# Mutating a nanobody against a Serratia tail fiber assembly protein

The target is a tail fiber assembly protein from Serratia, and the sequence studied may represent one domain of it. Its binding site combines loops with short helical stretches and presents both nonpolar side chains and exposed backbone.

Target sequence: MIMKNLKNLKQYTPNEPALGTTVAYLRDEGGNDWYESQKDFSADTVKVAYDADGIIWAVARDVSMLWPINLSVAEVSEKSAPRKLSDTGTWVFNDEKIIPRTYTKEEYKAQAQAQKELLLDEANKKPRLGKLN

Starting nanobody (VHH, 122 residues): QVQLQESGGGLVQAGGSLRLSCAVSGSSFIIRLMDWYRQAPGKQRELVASLSSDGSTDYADSVKGRFTITRDNAKNTVYLQMNSLKPEDTAVYYCHAIVRESDRPGLHRLYWGQGTQVTVSS

Structure prediction before any mutation:
Amino acid sequence: MIMKNLKNLKQYTPNEPALGTTVAYLRDEGGNDWYESQKDFSADTVKVAYDADGIIWAVARDVSMLWPINLSVAEVSEKSAPRKLSDTGTWVFNDEKIIPRTYTKEEYKAQAQAQKELLLDEANKKPRLGKLN
Amino acid sequence: QVQLQESGGGLVQAGGSLRLSCAVSGSSFIIRLMDWYRQAPGKQRELVASLSSDGSTDYADSVKGRFTITRDNAKNTVYLQMNSLKPEDTAVYYCHAIVRESDRPGLHRLYWGQGTQVTVSS
């Protein structure tokens, strides 16, 4: 059984659109149509749409619920899918596995500075004069 | 089936503002993308503003800072707030959507509105 991994789906206009001219079509980098390729995915796997860095932006069990424009789509067994898997940019598809995203030191510094600024903004919004009521 | 209905076009003086609306109606659909396009006489239709289902927006360089796309999810309606209008903004404005309908095999369809005229006088 082959786990499917469709790379770099892009919108295209087929020469003879099998599903009609009002349908939006995608194809992967090998020229495989997205609607035809959906048939090759297992019904009981987890499907993930991921970007060029492997970051996951969509998750579904029903592959037809995905619109993976400018993304790749892979499937993993349900057992291999982390319990906390989400589509919020914190998970990566790498070498047939889903793993937590790691950040560079620069990215961690930026995250820490942004959090510090949020906390300072919240502190500055607390009205000292509001306690006079 | 899904229908897109634009409203809010009209004649306005340069420097003025207009707000366009695009209401989406129909049964059993998920909206993946809502866009505004425009087409001036003798020119190709061009993308103006785009709003993805995750809330991210994109704008043509010619309208950045002047136009704002927003959505009211409860009404399935997208808006285009157009400020500081210029004669160059004169065009027919079209609402466009990519929509997943609840049919087999779960097709994604392209929908266009009928267009609404915006005319900016000097």
């Amino acid at each position: 059984m082959i786990m499917k991994n469709l790379k770099n789906l892009k919108q295209y206009t087929p020469n003879e659109p099998a599903l009609g001219t009002t349908v939006a079509y995608l194809r992967d980098e090998g020229g495989n149509d997205w609607y035809e390729s959906q048939k090759d995915f297992s019904a009981d796997t987890v499907k993930v749409a991921y970007d060029a860095d492997g970051i996951i932006w969509a998750v579904a069990r029903d592959v037809s619920m995905l619109w993976p424009i400018n993304l790749s789509v892979a499937e993993v067994s349900e057992k291999s899918a982390p319990r906390k898997l989400s589509d919020t940019g914190t998970w990566v598809f790498n070498d047939e596995k889903i793993i937590p995203r790691t950040y560079t030191k620069e990215e961690y510094k930026a995250q820490a500075q942004a959090q510090k600024e949020l906390l300072l903004d919240e502190a500055n919004k607390k009205p000292r004069l509001g306690k006079l009521n | 089936q899904v229908q897109l209905q634009e409203s809010g076009g009209g004649l306005v003086q340069a420097g003025g503002s207009l707000r366009l609306s695009c209401a989406v109606s129909g049964s059993s659909f998920i909206i993946r993308l809502m866009d505004w396009y425009r087409q001036a006489p003798g020119k190709q239709r061009e993308l103006v503003a785009s709003l993805s289902s995750d809330g991210s927006t994109d704008y043509a360089d010619s309208v950045k800072g002047r136009f704002t796309i927003t959505r009211d999810n409860a009404k399935n309606t997208v808006y285009l707030q157009m400020n500081s209008l210029k004669p160059e903004d004169t065009a027919v404005y079209y609402c466009h959507a990519i929509v997943r309908e609840s049919d087999r095999p779960g097709l994604h369809r392209l929908y266009w509105g009928q267009g609404t005229q915006v005319t900016v006088s000097s």

Residues are numbered sequentially along each chain, not by an antibody scheme. All structures and changes in binding described here are computational predictions, not experimental observations.

The starting binder relies mainly on CDR3. Its residues 107 to 110 lie along the target's Thr22, Val23 and Ala24, pairing backbone to backbone and reaching Leu19 and Tyr35. The binder's Arg32, Ile98 and His108 meet target Trp67, while Arg32 and Arg100 hydrogen-bond to the target backbone at Met65 and Ser64, respectively. Each round mutates the working design, the best so far, and is judged against it.

## Round 1. Leu107→Ile

With Leu107→Ile in CDR3, computed binding is about the same, and the mutation is not kept. Leucine rests against target Leu19 and Tyr35, whereas isoleucine, which branches nearer the backbone, meets Val23 and Tyr35. The pose shifts, and binder Arg100 loses its bond to target Ser64. One nonpolar contact appears simply to replace another.

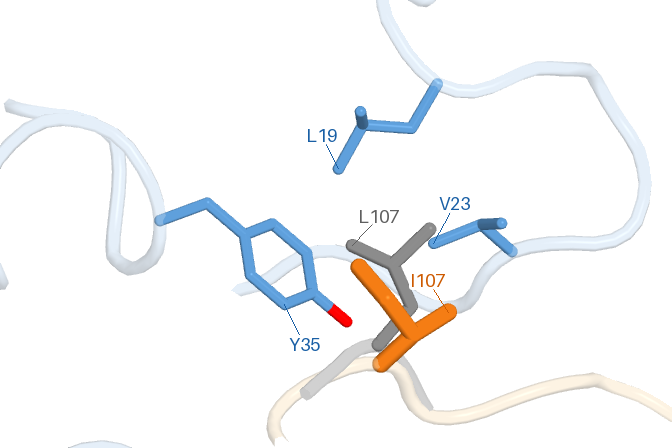
Leu107→Ile beside target Leu19, Val23 and Tyr35, with the old side chain gray, the new one orange and target residues blue. In every panel, a dashed line is a polar contact in that particular model; only those that persist from model to model count as bonds in the text.

## Round 2. His108→Met and Arg109→His

Together, His108→Met and Arg109→His in CDR3 make the design less likely to bind, by the model, and are discarded. Met108 retains histidine's backbone bonds to target Ala24 and Tyr35 and its contact with Trp67. Arg109 bonds to target Thr22 and touches Val23, but His109 only grazes them as the pose shifts. This round alone cannot assign the loss to either mutation.

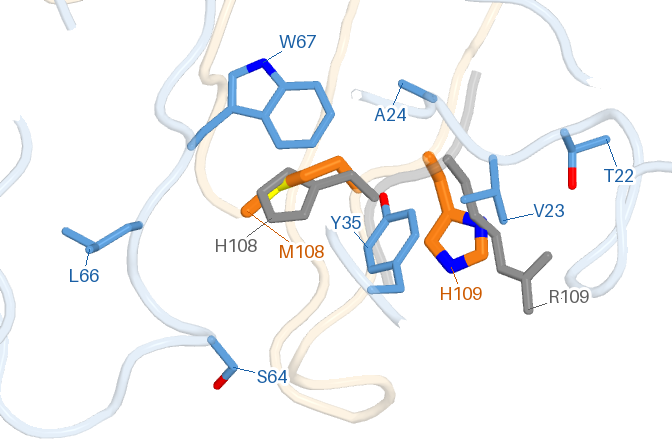
His108→Met and Arg109→His with target Thr22, Val23, Ala24, Tyr35 and Trp67.

## Round 3. Arg109→Gln

Arg109→Gln leaves computed binding essentially level, so arginine stays. Glutamine preserves the hydrogen bond to target Thr22 but loses the contact with Val23. A positive charge seems unnecessary here.

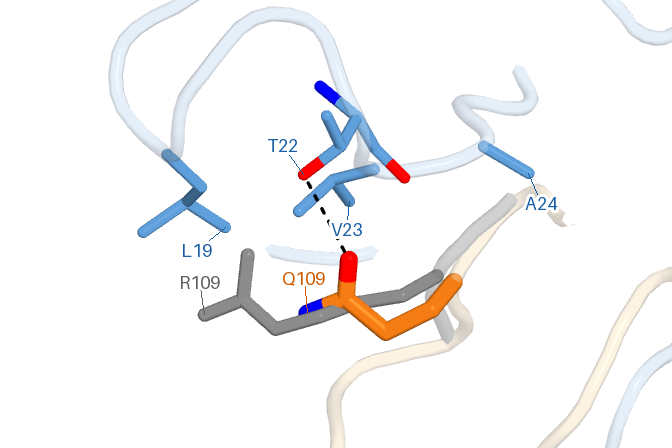
Arg109→Gln near target Thr22, Val23 and Ala24.

## Round 4. Arg109→His

When Arg109→His is made alone, computed binding goes up, and the variant becomes the working design. Histidine gives up the hydrogen bond and lies against target Thr22 and Val23. A compact side chain may settle on these small residues more readily than long, flexible arginine. The result also implicates Met108 in the loss of round 2, although its contacts do not show why.

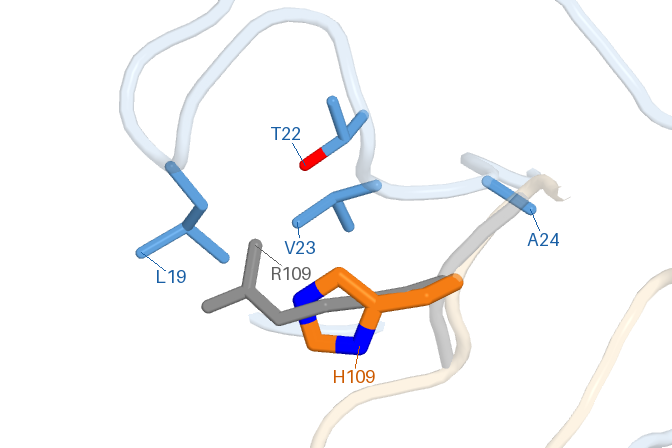
Arg109→His near target Thr22, Val23 and Ala24.

## Round 5. Gly106→Arg and His109→Tyr

Gly106→Arg and His109→Tyr, both in CDR3, send computed binding sharply down and are rejected. Gly106 sits at the margin of target Tyr35 and Ser64, and His109 covers Thr22 and Val23, but the variant cannot be placed reliably on the target. The loop may need glycine's flexibility, or either larger side chain may crowd the interface.

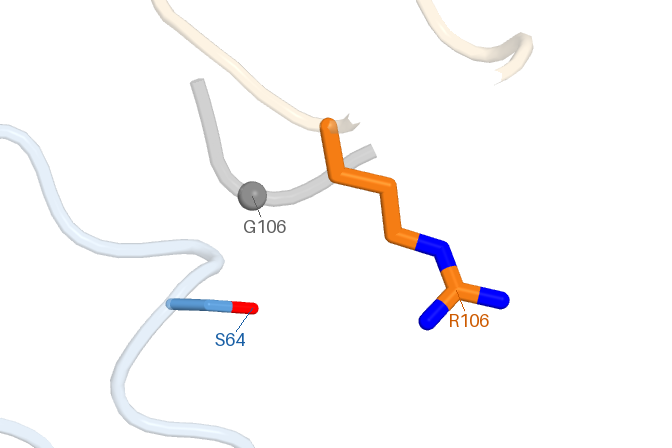
Gly106→Arg near target Ser64, with the variant laid onto the earlier design's pose.

## Round 6. Leu107→Phe

Leu107→Phe makes binding less likely, by the model, so leucine is retained. In the working design leucine touches only target Tyr35, while phenylalanine reaches Leu19 as well. The added contact does not explain the decline, though a rigid ring may fit less comfortably than a branched aliphatic chain.

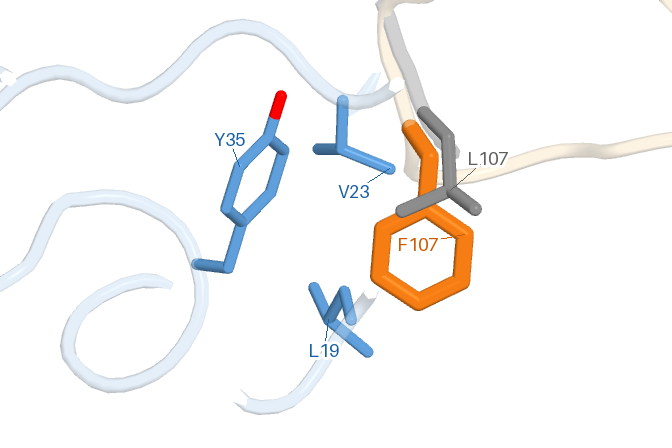
Leu107→Phe among target Leu19, Val23 and Tyr35.

## Round 7. Ile98→Val

Computed binding hardly moves with Ile98→Val in CDR3, and the working design is unchanged. Both side chains sit against target Ala24 and Trp67, suggesting that isoleucine's extra carbon contributes little.

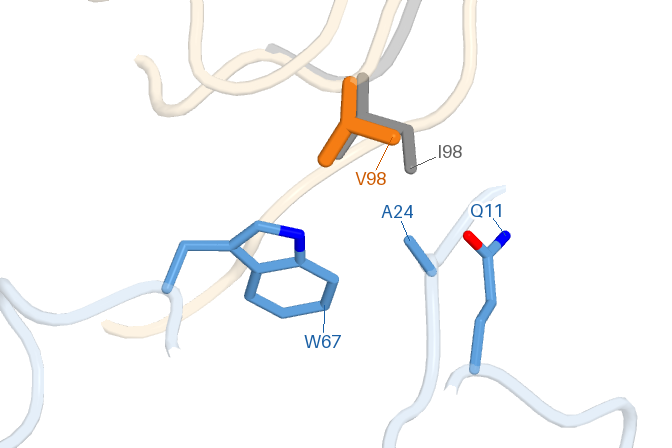
Ile98→Val with target Gln11, Ala24 and Trp67.

## Round 8. Asp54→Tyr

With Asp54→Tyr in CDR2, the design is more likely to bind, by the model, and the mutation is carried forward. Aspartate makes no lasting contact, whereas tyrosine lies against target Trp57 and Leu71. The gain probably comes from covering this hydrophobic patch, which suits an aromatic ring better than a short, charged side chain.

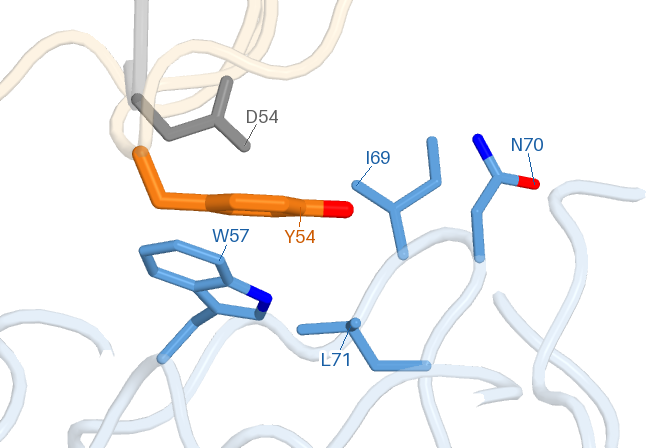
Asp54→Tyr with target Trp57, Ile69, Asn70 and Leu71.

## Round 9. Ile98→Val and Leu110→Glu

Computed binding goes up with Ile98→Val and Leu110→Glu in CDR3, and both enter the working design. Val98 again preserves the contacts with target Ala24 and Trp67. Glu110 keeps the backbone pairing with target Thr22 but exchanges leucine's packing along Thr22, Val23 and Ala24 for a hydrogen bond to Gln11, whose amide suits a carboxylate. Binder Leu107 also regains target Leu19. Since Val98 alone was neutral in an earlier design, glutamate is the likelier source of the gain.

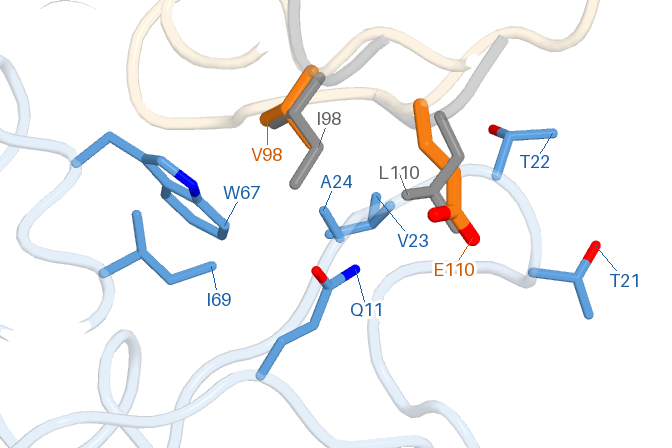
Leu110→Glu and Ile98→Val with target Gln11, Thr22, Ala24 and Trp67.

## Round 10. His109→Lys

After His109→Lys, computed binding goes down, and histidine remains. Lysine touches target Thr22 but leaves Val23, and a new contact between binder Glu110 and target Ala24 does not compensate. Like arginine, lysine may be too long and flexible to sit well here.

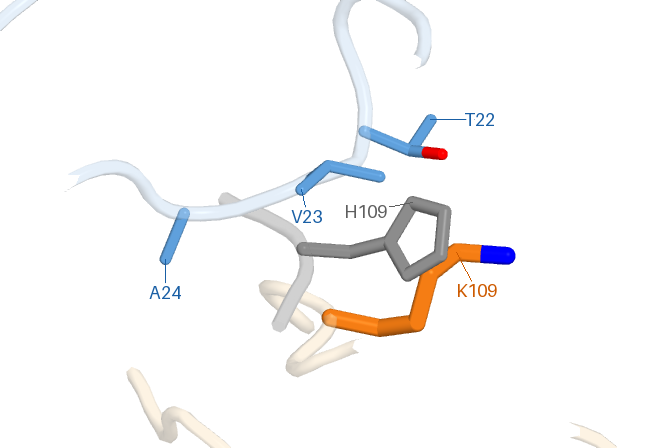
His109→Lys beside target Thr22, Val23 and Ala24.

## Round 11. Leu33→Tyr and Tyr54→Lys

Leu33→Tyr in CDR1 and Tyr54→Lys in CDR2 make the design far less likely to bind, by the model, and neither is kept. Tyr33 adds target Trp67 to leucine's contact with Ile69. Tyr54 by now touches target Trp57, Ala58 and Leu71 and bonds to the backbone of Trp67, all of which Lys54 exchanges for a salt bridge with target Asp87. Binder His109 also trades target Val23 for a bond to Thr22. Uncovering the hydrophobic patch is a plausible cause, in keeping with round 8, but Tyr33 may contribute.

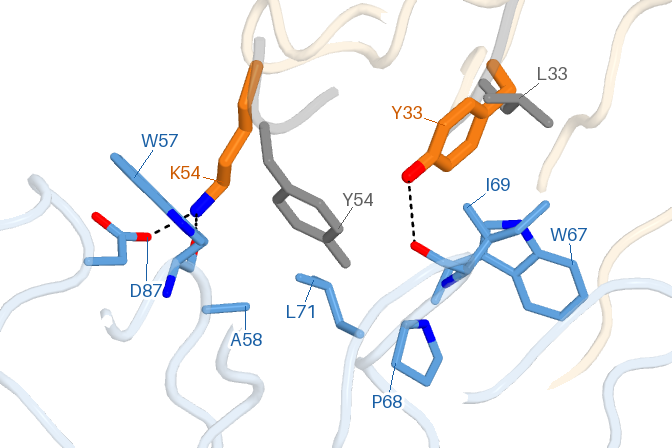
Tyr54→Lys and Leu33→Tyr with target Trp57, Ala58, Trp67, Ile69, Leu71 and Asp87.

## Round 12. Gly106→Phe and Glu110→Tyr

Gly106→Phe with Glu110→Tyr lowers computed binding, and the pair is set aside. Phe106, like glycine, only brushes target Tyr35 and Ser64. Tyr110 loses the bond to target Gln11 but keeps the Thr22 pairing, bonds to the Thr21 backbone and spreads from Thr21 to Ala24. Binder Leu107 gains target Val23. The broader contact does not account for the decline, which could arise from either mutation.

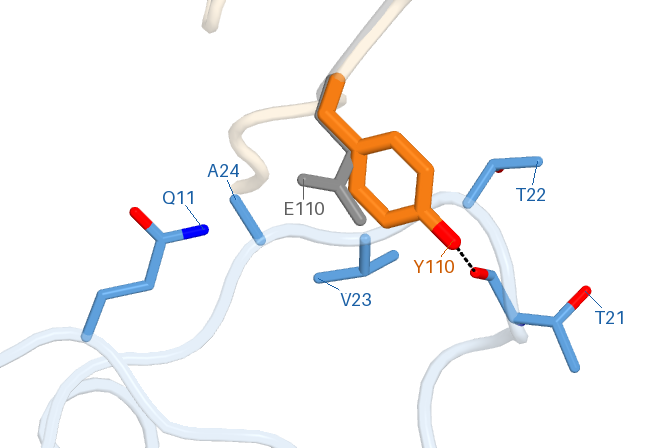
Glu110→Tyr with target Gln11, Thr21, Thr22, Val23 and Ala24.

## Round 13. Arg100→Thr and Glu110→Ser

Arg100→Thr and Glu110→Ser in CDR3 leave the design about as likely to bind, by the model, and are not adopted. Thr100 abandons arginine's contacts with target Ser64 and Met65, and Ser110 keeps the Thr22 pairing without reaching Gln11. Binder Leu107 loses target Leu19 and Tyr35, while His108 trades its bond to Tyr35 for packing. Meanwhile, binder Leu33 gains target Trp67 and binder Pro105 gains Met65. These adjustments may offset the losses, so neither side-chain bond appears indispensable.

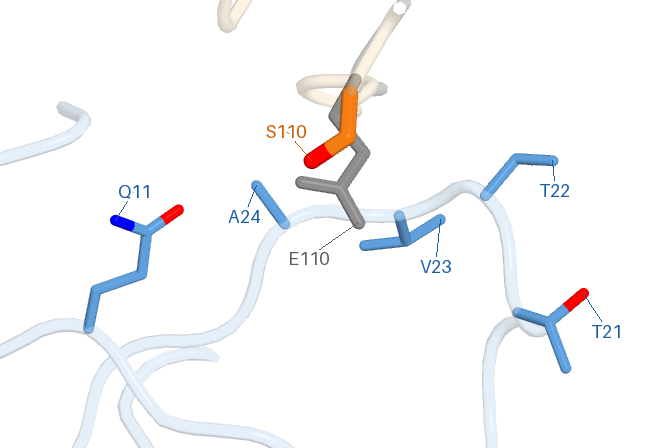
Glu110→Ser with target Gln11, Thr21, Thr22, Val23 and Ala24.

## Round 14. Ser52→Pro and Asp58→Asn

With Ser52→Pro and Asp58→Asn in CDR2, computed binding goes up, and both join the working design. Neither original residue holds a persistent contact. Pro52 now sets its nonpolar ring against target Ile69, and Asn58 lightly touches target Asn70. The new packing, a stiffer loop or the removal of a negative charge could each help, and the two mutations cannot be credited separately.

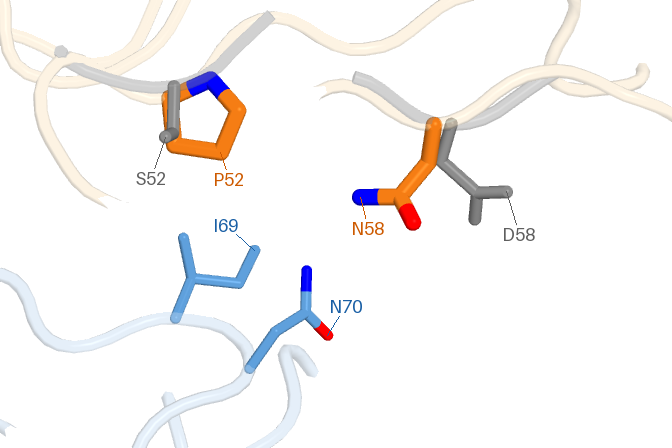
Ser52→Pro and Asp58→Asn beside target Ile69 and Asn70.

## Round 15. His109→Leu

His109→Leu brings no appreciable change in computed binding, so histidine is kept. Leucine holds target Val23 but loses Thr22, while binder Leu107 gains target Val23 and Glu110 gains Ala24. A compact shape may therefore matter more here than the ring itself.

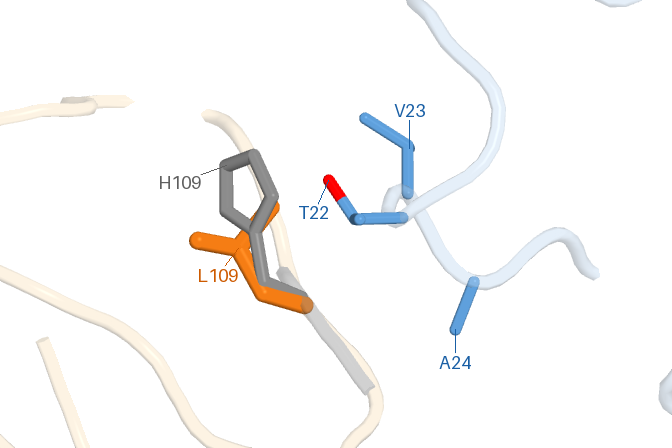
His109→Leu beside target Thr22, Val23 and Ala24.

## The final design and what the target favors

The best design is that of round 14, which carries Ser52→Pro, Asp54→Tyr, Asp58→Asn, Ile98→Val, Arg109→His and Leu110→Glu. By the model, it is far more likely to bind than the starting nanobody, and its interface is predicted with confidence.

Final sequence: QVQLQESGGGLVQAGGSLRLSCAVSGSSFIIRLMDWYRQAPGKQRELVASLPSYGSTNYADSVKGRFTITRDNAKNTVYLQMNSLKPEDTAVYYCHAVVRESDRPGLHHEYWGQGTQVTVSS

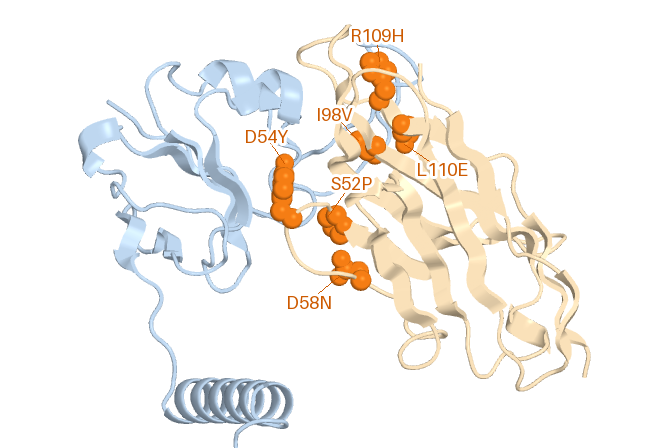
The whole final complex, with the target pale blue, the binder pale orange and side chains that differ from the start as orange spheres.

The predictions favor a binder whose CDR3 pairs with the backbone of target Thr22 and Ala24 through positions 110 and 108. Along this stretch they prefer leucine or isoleucine at 107, histidine over methionine at 108, and a compact histidine or leucine at 109. Glutamate at 110 reaches target Gln11, although serine is tolerated alongside Thr100. Target Trp67 is covered by binder Arg32, which is never varied, by His108, and by valine or isoleucine at 98.

The predictions also favor extending the interface through CDR2, with tyrosine at 54 over target Trp57 and Leu71, and with Pro52, introduced together with Asn58, joining Leu33 against target Ile69. They argue against phenylalanine at 107, long basic side chains at 109 and a charged residue in place of Tyr54. Bulky replacements for Gly106 also warrant caution, though they are tested only in pairs. Added contacts alone do not ensure better computed binding, and the favored designs match each side chain's shape and polarity to the surface it meets.